The target was a PE family protein from Micromonospora.

Target sequence: MTEQSVLANLGQFEWDSTESVSYEVAIEAVSQAVAAITPLIATARQQDNDAAVAELINLRKQCIAARNELRPTDHQAIADATQHYRNLAEQLGRRAA

Starting minibinder sequence: SLRKIFEKAVSIIKEKAEEVKDRSSLEKLKMRFKARKFMEYTVSQVEEIVSDKDAINDFRSSLNDAIDELFQ

Computed backbone of the complex, before any changes:
């Protein structure tokens, strides 16, 4: 392996084919939960419910942090996140209804 | 040397960051993840021509910093 070989290989990396389908599913699940929180914050603010606003902002922050920390190689974390955040998004959707 | 490899890797990552700069937070996160996969691939290529573990660790850390800066 030479420097020129490494330079050439960098251009051949498959950017679109290296994503794990299960990882993308987990990322989408977290993102749906984050999206579900936003209207609940708006409702809590209209009701002057400061405790609910703070709780919901903190929950959204936790979800975003979890999404940023999720690694595609950690299959157990991916499976756990998919299940957890789908359930959370469903739960939050019922609150908004 | 590693400088040329680093500069090319950063250039490639920068092009990908530009592709998504006006996209949603989700699209940016997905591309940021792809950039980290590319970084690990790049490090694996460098490990085949360099045995100095401190140099490899510095290279990896510098690429991580570049990704963090480019995807702010």
């Amino acid at each position: 392996m030479t420097e020129q070989s490494v330079l050439a290989n960098l251009g051949q990396f498959e950017w679109d084919s290296t994503e794990s389908v299960s990882y993308e599913v987990a990322i989408e699940a977290v993102s749906q939960a984050v999206a579900a929180i936003t209207p609940l914050i708006a409702t809590a603010r209209q009701q002057d419910n400061d405790a609910a606003v703070a709780e919901l902002i903190n929950l959204r922050k936790q979800c975003i942090a979890a999404r940023n920390e999720l690694r595609p190689t950690d299959h157990q974390a991916i499976a756990d996140a998919t299940q957890h955040y789908r359930n959370l998004a469903e739960q939050l959707g019922r609150r908004a209804a | 040397s590693l400088r040329k490899i680093f500069e090319k890797a950063v250039s490639i990552i920068k092009e990908k960051a530009e592709e998504v700069k006006d996209r949603s937070s989700l699209e940016k996160l997905k591309m940021r993840f792809k950039a980290r996969k590319f970084m690990e691939y790049t490090v694996s290529q460098v490990e085949e021509i360099v045995s100095d573990k401190d140099a490899i660790n510095d290279f990896r850390s510098s690429l991580n910093d570049a990704i963090d800066e480019l995807f702010q």

All structures and binding outcomes here are computed predictions, with no experimental measurements behind them.

The first step, R32K/N64H, ranked lower than the starting design, which remained the current lead. Neither binder residue, R32 on helix 2 or N64 on helix 3, had made a steady contact with the target. The variant nevertheless could not be placed with confidence, a result the contacts did not explain.

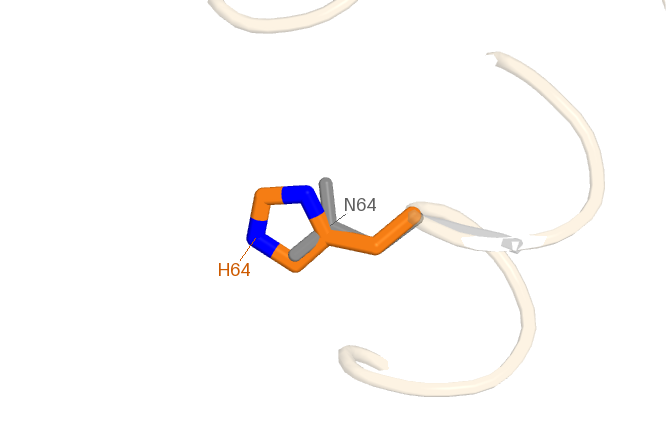
N64H overlaid on the earlier pose, with the old side chain gray and the new one orange; target residues, blue in close-ups, were too distant to draw. Only one of the repeated predictions is pictured each time, with dashes for its possible hydrogen bonds; the text goes by what most predictions agree on, which may be fewer bonds.

K4Y, on helix 1, left the ranking essentially unchanged. The lysine had only grazed target E3 and L7. The tyrosine rested against L7, but binder K8 lost its hydrogen bond to the L7 backbone, so gain and loss may have cancelled. The replacement was not kept.

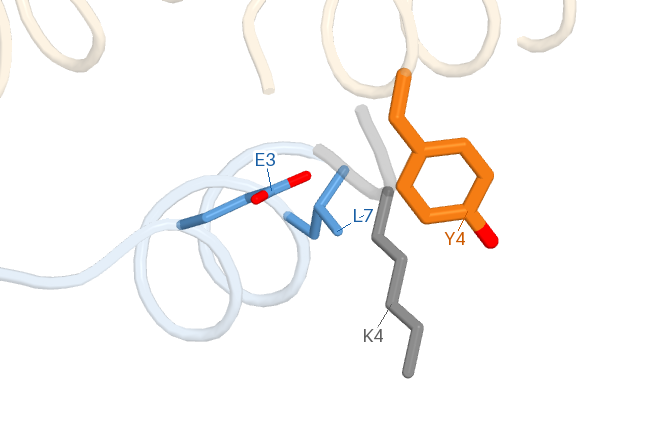
K4Y beside target E3 and L7.

The calculation disfavored the next replacement, F38V. From the middle of helix 2, the phenylalanine had nestled against target L10, F13 and W15, and with valine no reliable binding mode emerged. A short, branched side chain probably could not cover that hydrophobic cluster.

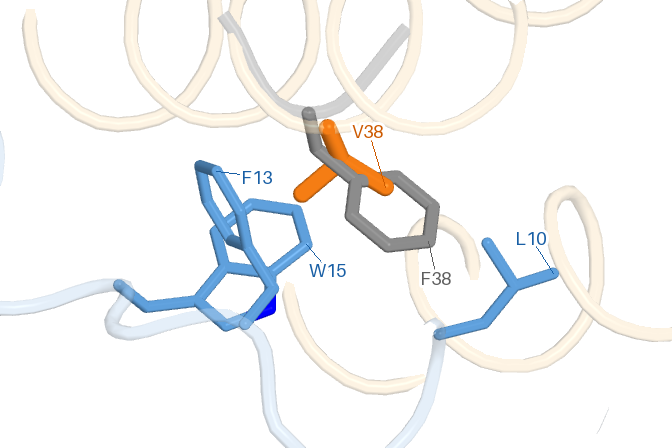
F38V overlaid on the earlier pose, with target L10, F13 and W15.

I13L/K16Q/F38S/E48L underperformed in silico. In the current lead, binder I13 skimmed target W15, K16 lay against that same tryptophan, and E48 met target M1. The variant had no dependable placement. Putting a small polar serine where the F38 ring had been was a likely cause, although the other replacements could have contributed.

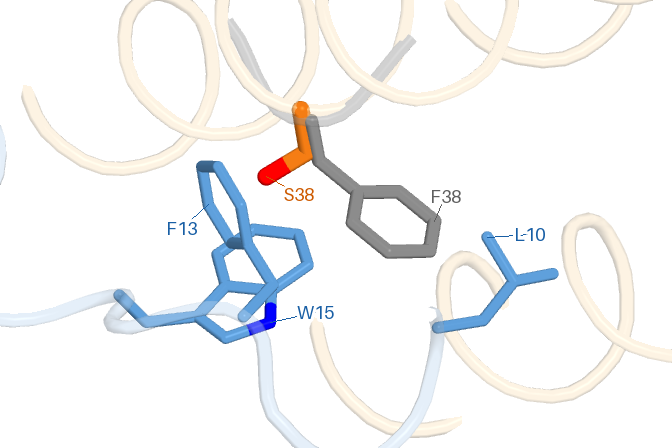
F38S overlaid on the earlier pose, with target L10, F13 and W15.

E48Q ranked level with the current lead and was set aside. Glutamate and glutamine both leaned on target M1 from the end of helix 2, suggesting that this contact did not need a charge.

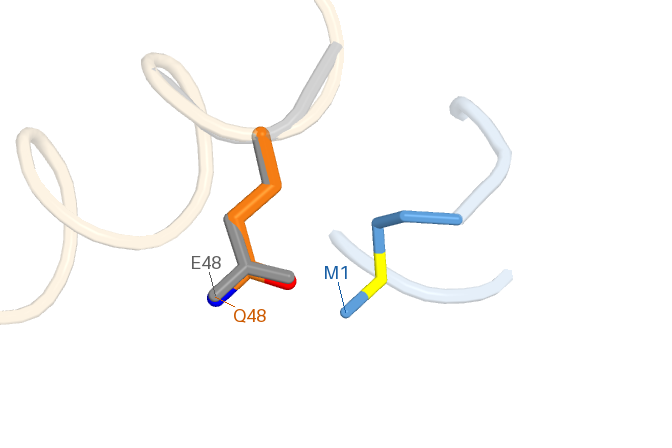
E48Q near target M1, with the old binder overlaid on the new pose.

K37V/F38I was predicted to bind more weakly. Binder K37 had only brushed target F13 and P72, whereas F38 had engaged the hydrophobic cluster, and the variant's position on the target was uncertain. Isoleucine is hydrophobic but lacks a broad, flat ring, so shape may have mattered, though its effect could not be separated from that of K37V.

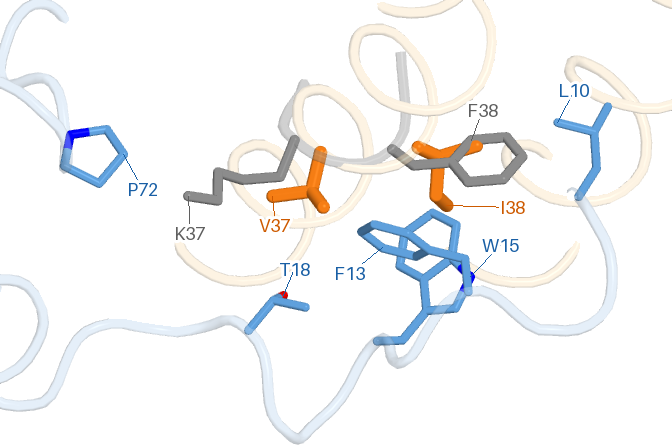
K37V/F38I overlaid on the earlier pose, with target L10, F13, W15, T18 and P72.

F33A/K37L/N57A/N64H ranked far higher and became the current lead. On helix 2, F33 had lain against target E19, Y23 and P72. The smaller A33 met V21 and E24 instead, while L37 took up E19 and P72. On helix 3, previously idle positions reached the target: the A57 backbone hydrogen-bonded to N68, and H64 settled against I27 and R67. Binder L29 also gained target V21, and binder R36 gained E24 and I27. Removing the bulky ring may have let both helices approach more closely, but no single replacement could be credited.

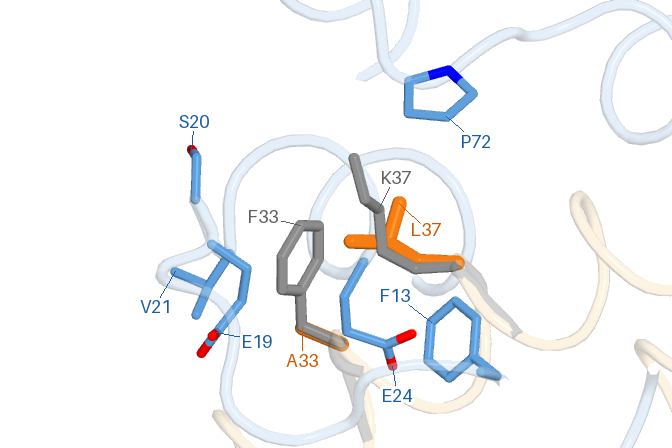
F33A/K37L with target F13, E19, S20, V21, E24 and P72, the old binder overlaid on the new pose.

R60K, on helix 3, made no appreciable difference to the ranking and was not adopted. Both side chains touched target N68, and both held a positive charge near target R71. The lysine added a hydrogen bond to the N68 backbone, and binder E40 gained polar contacts with target Y23 and R71, all without evident benefit.

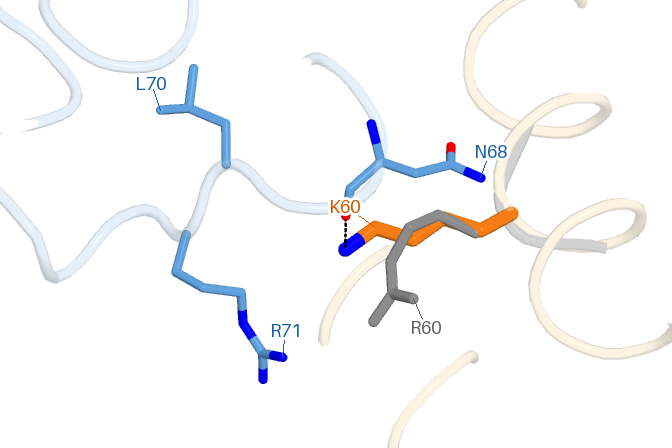
R60K with target N68, L70 and R71.

With K8M/L29Y/Q45Y/H64I, the design ranked far worse. Binder M8 still met target L7 and L10, but the pose shifted. Y29 lay on target I27 where the leucine had met V21, and Y45 touched more of the target's N-terminal region while giving up the hydrogen bond to N9. I64 lost the histidine's hold on target I27 and R67, and binder R32 lost its salt bridge to E24. Any of these changes could have contributed.

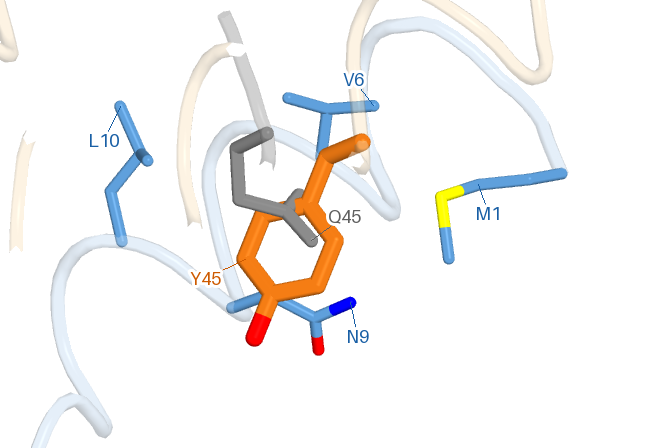
Q45Y with target M1, V6, N9 and L10.

K4R/E40L outperformed the current lead in silico and took its place. Binder R4 formed a salt bridge with target E3, which the lysine had scarcely reached. On helix 2, E40 had hovered at the edge of target Y23, R71 and P72, whereas L40 sat against Y23 and P72. Tyrosine and proline rings offer nonpolar surfaces that plausibly suit leucine better than a carboxylate, although this step alone did not separate the two replacements.

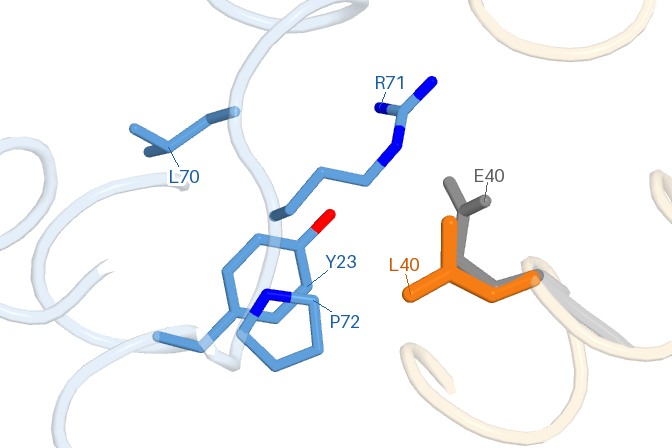
E40L with target Y23, L70, R71 and P72.

R32K on its own was favored by the calculation and carried forward. Like the arginine, the lysine lay against target E24 and formed a salt bridge with it. Elsewhere, binder R60 gained a hydrogen bond to the target N68 backbone, while S61 and D68 lost polar contacts with target R67, so the contacts gave no clear explanation. The same replacement had been part of the disfavored first step, when position 32 had no steady partner.

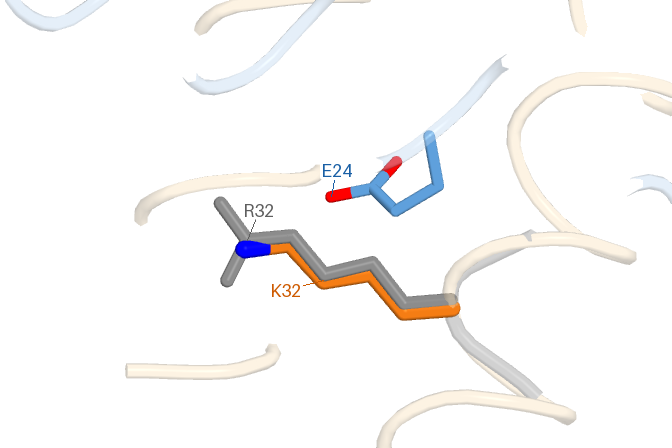
R32K beside target E24.

Y41N was predicted to bind more tightly, giving a new current lead. The tyrosine on helix 2 had contacted target N9, L10 and F13 and hydrogen-bonded to the N9 backbone, while the asparagine kept only F13. Among other adjustments, binder K8 regained its hydrogen bond to the target L7 backbone, and K32 reached target E28. The smaller side chain perhaps let the surrounding interface settle better.

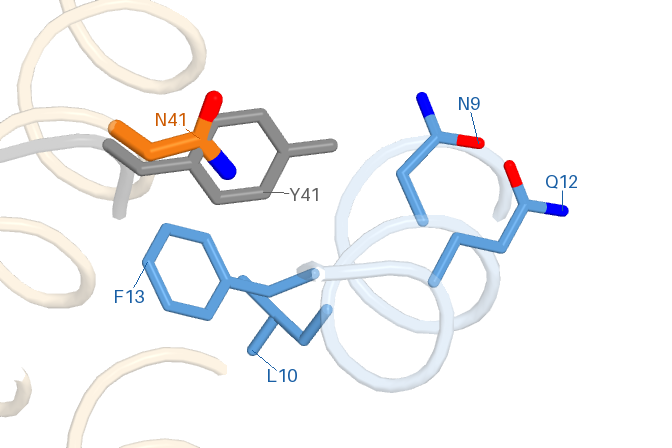
Y41N with target N9, L10, Q12 and F13.

The calculation strongly disfavored M31I/K32H. Binder M31 had rested on target W15, and K32 had formed salt bridges with E24 and E28; the variant yielded no trustworthy pose. Histidine is shorter than lysine and mostly uncharged, and isoleucine is less flexible than methionine, so either could have been responsible.

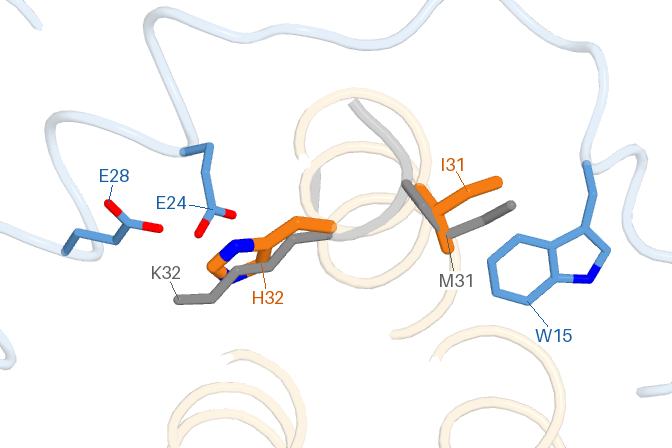
M31I/K32H overlaid on the earlier pose, with target W15, E24 and E28.

R4Y/R36M/H64T/D65W ranked far lower. Binder R4 was by then only brushing target E3 and L7, but R36 lay along Y23, E24 and I27 and paired its charge with E24. Binder H64 met target I27 and R67, and D65 formed a salt bridge with R67. The variant could not be reliably positioned. Losing complementary charges was a plausible cause, though not an isolated one.

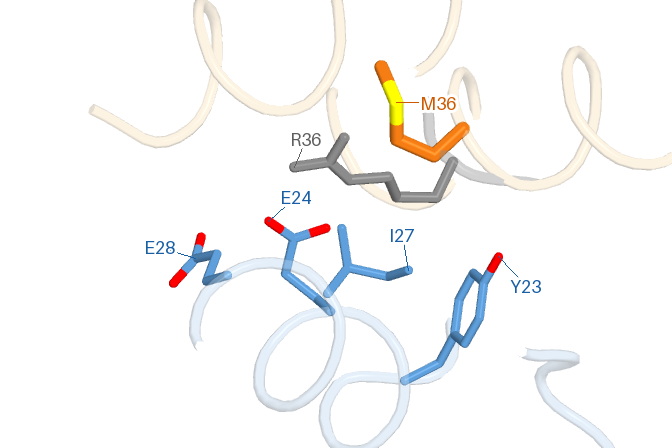
R36M overlaid on the earlier pose, with target Y23, E24, I27 and E28.

The reversion R4K ranked about the same, so the arginine stayed. Both side chains made only glancing contact with target E3 and L7. This suggested that E40L had supplied the earlier gain from K4R/E40L, although the design had changed in between.

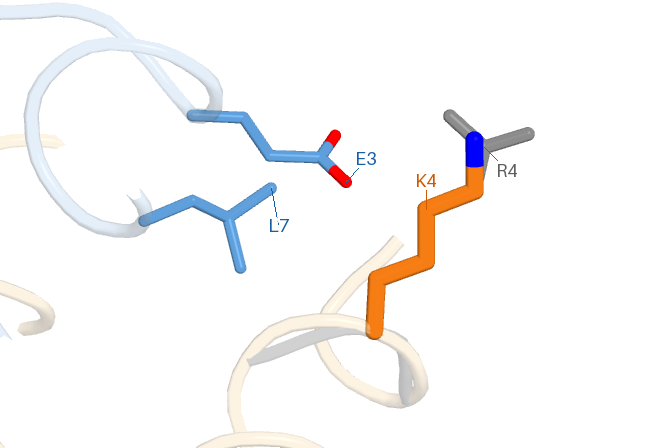
R4K beside target E3 and L7.

F38A underperformed by a wide margin in silico. The alanine still touched target F13 and W15 but no longer reached L10. Helix 1 also loosened: binder I5 lost target V6 and L7, and K8 lost its hydrogen bond to the L7 backbone. The ring apparently supported contacts well beyond its own.

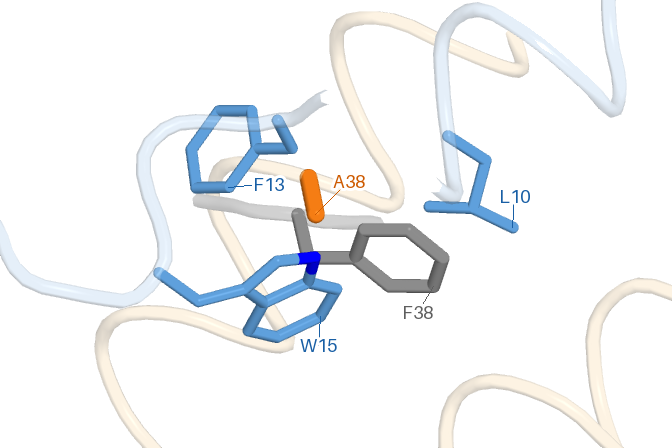
F38A with target L10, F13 and W15.

R60L was neither favored nor disfavored, and the current lead stood. The leucine kept the contact with target N68 and removed the positive charge near R71, while binder K32 lost its packing against target E28. Relieving the apparent repulsion brought no net benefit.

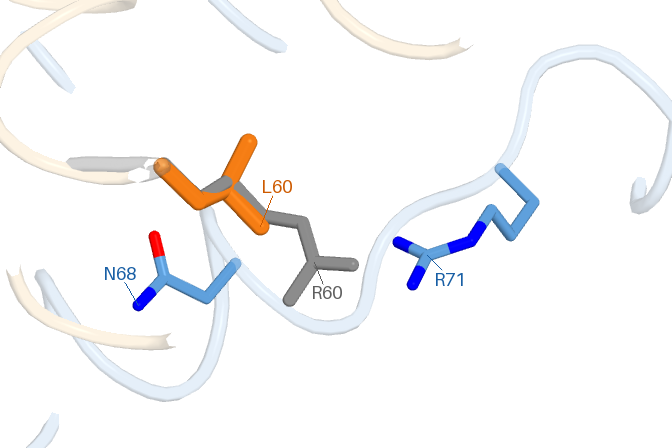
R60L with target N68 and R71.

The best design overall was the one reached with Y41N. It carried K4R/R32K/F33A/K37L/E40L/Y41N/N57A/N64H, ranked far higher than the start and had a confidently predicted interface.

Final sequence: SLRRIFEKAVSIIKEKAEEVKDRSSLEKLKMKAKARLFMLNTVSQVEEIVSDKDAIADFRSSLHDAIDELFQ

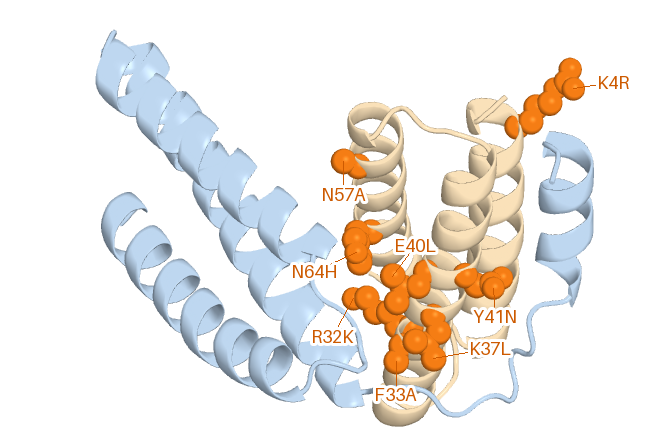
The whole final complex, with the target pale blue, the binder pale orange and the side chains that differ from the start as orange spheres.

Taken together, the predictions favored a binder that covered target L10, F13 and W15 with a phenylalanine at position 38, supported by nonpolar neighbors such as I12, M31 and A35, with I5 against target V6 and L7. Opposite the acidic target residues E24 and E28, the best design presented positive side chains at 32 and 36, with lysine preferred to arginine at 32. It placed leucines at 37 and 40 around target P72 and Y23, and did better with asparagine than tyrosine at 41. Alanines at 33 and 57 and histidine at 64 were favored as a group with L37, extending the interface to target I27, R67 and N68. Binder D65 and D68 supplied negative charges for R67.

The replacements tried singly at binder positions 4, 48 and 60 mattered little. The predictions argued most clearly against shrinking F38 and, less specifically, against combinations that removed the charges at 32, 36 or 65 or the histidine at 64. Extra contacts from a larger side chain did not by themselves earn a higher rank.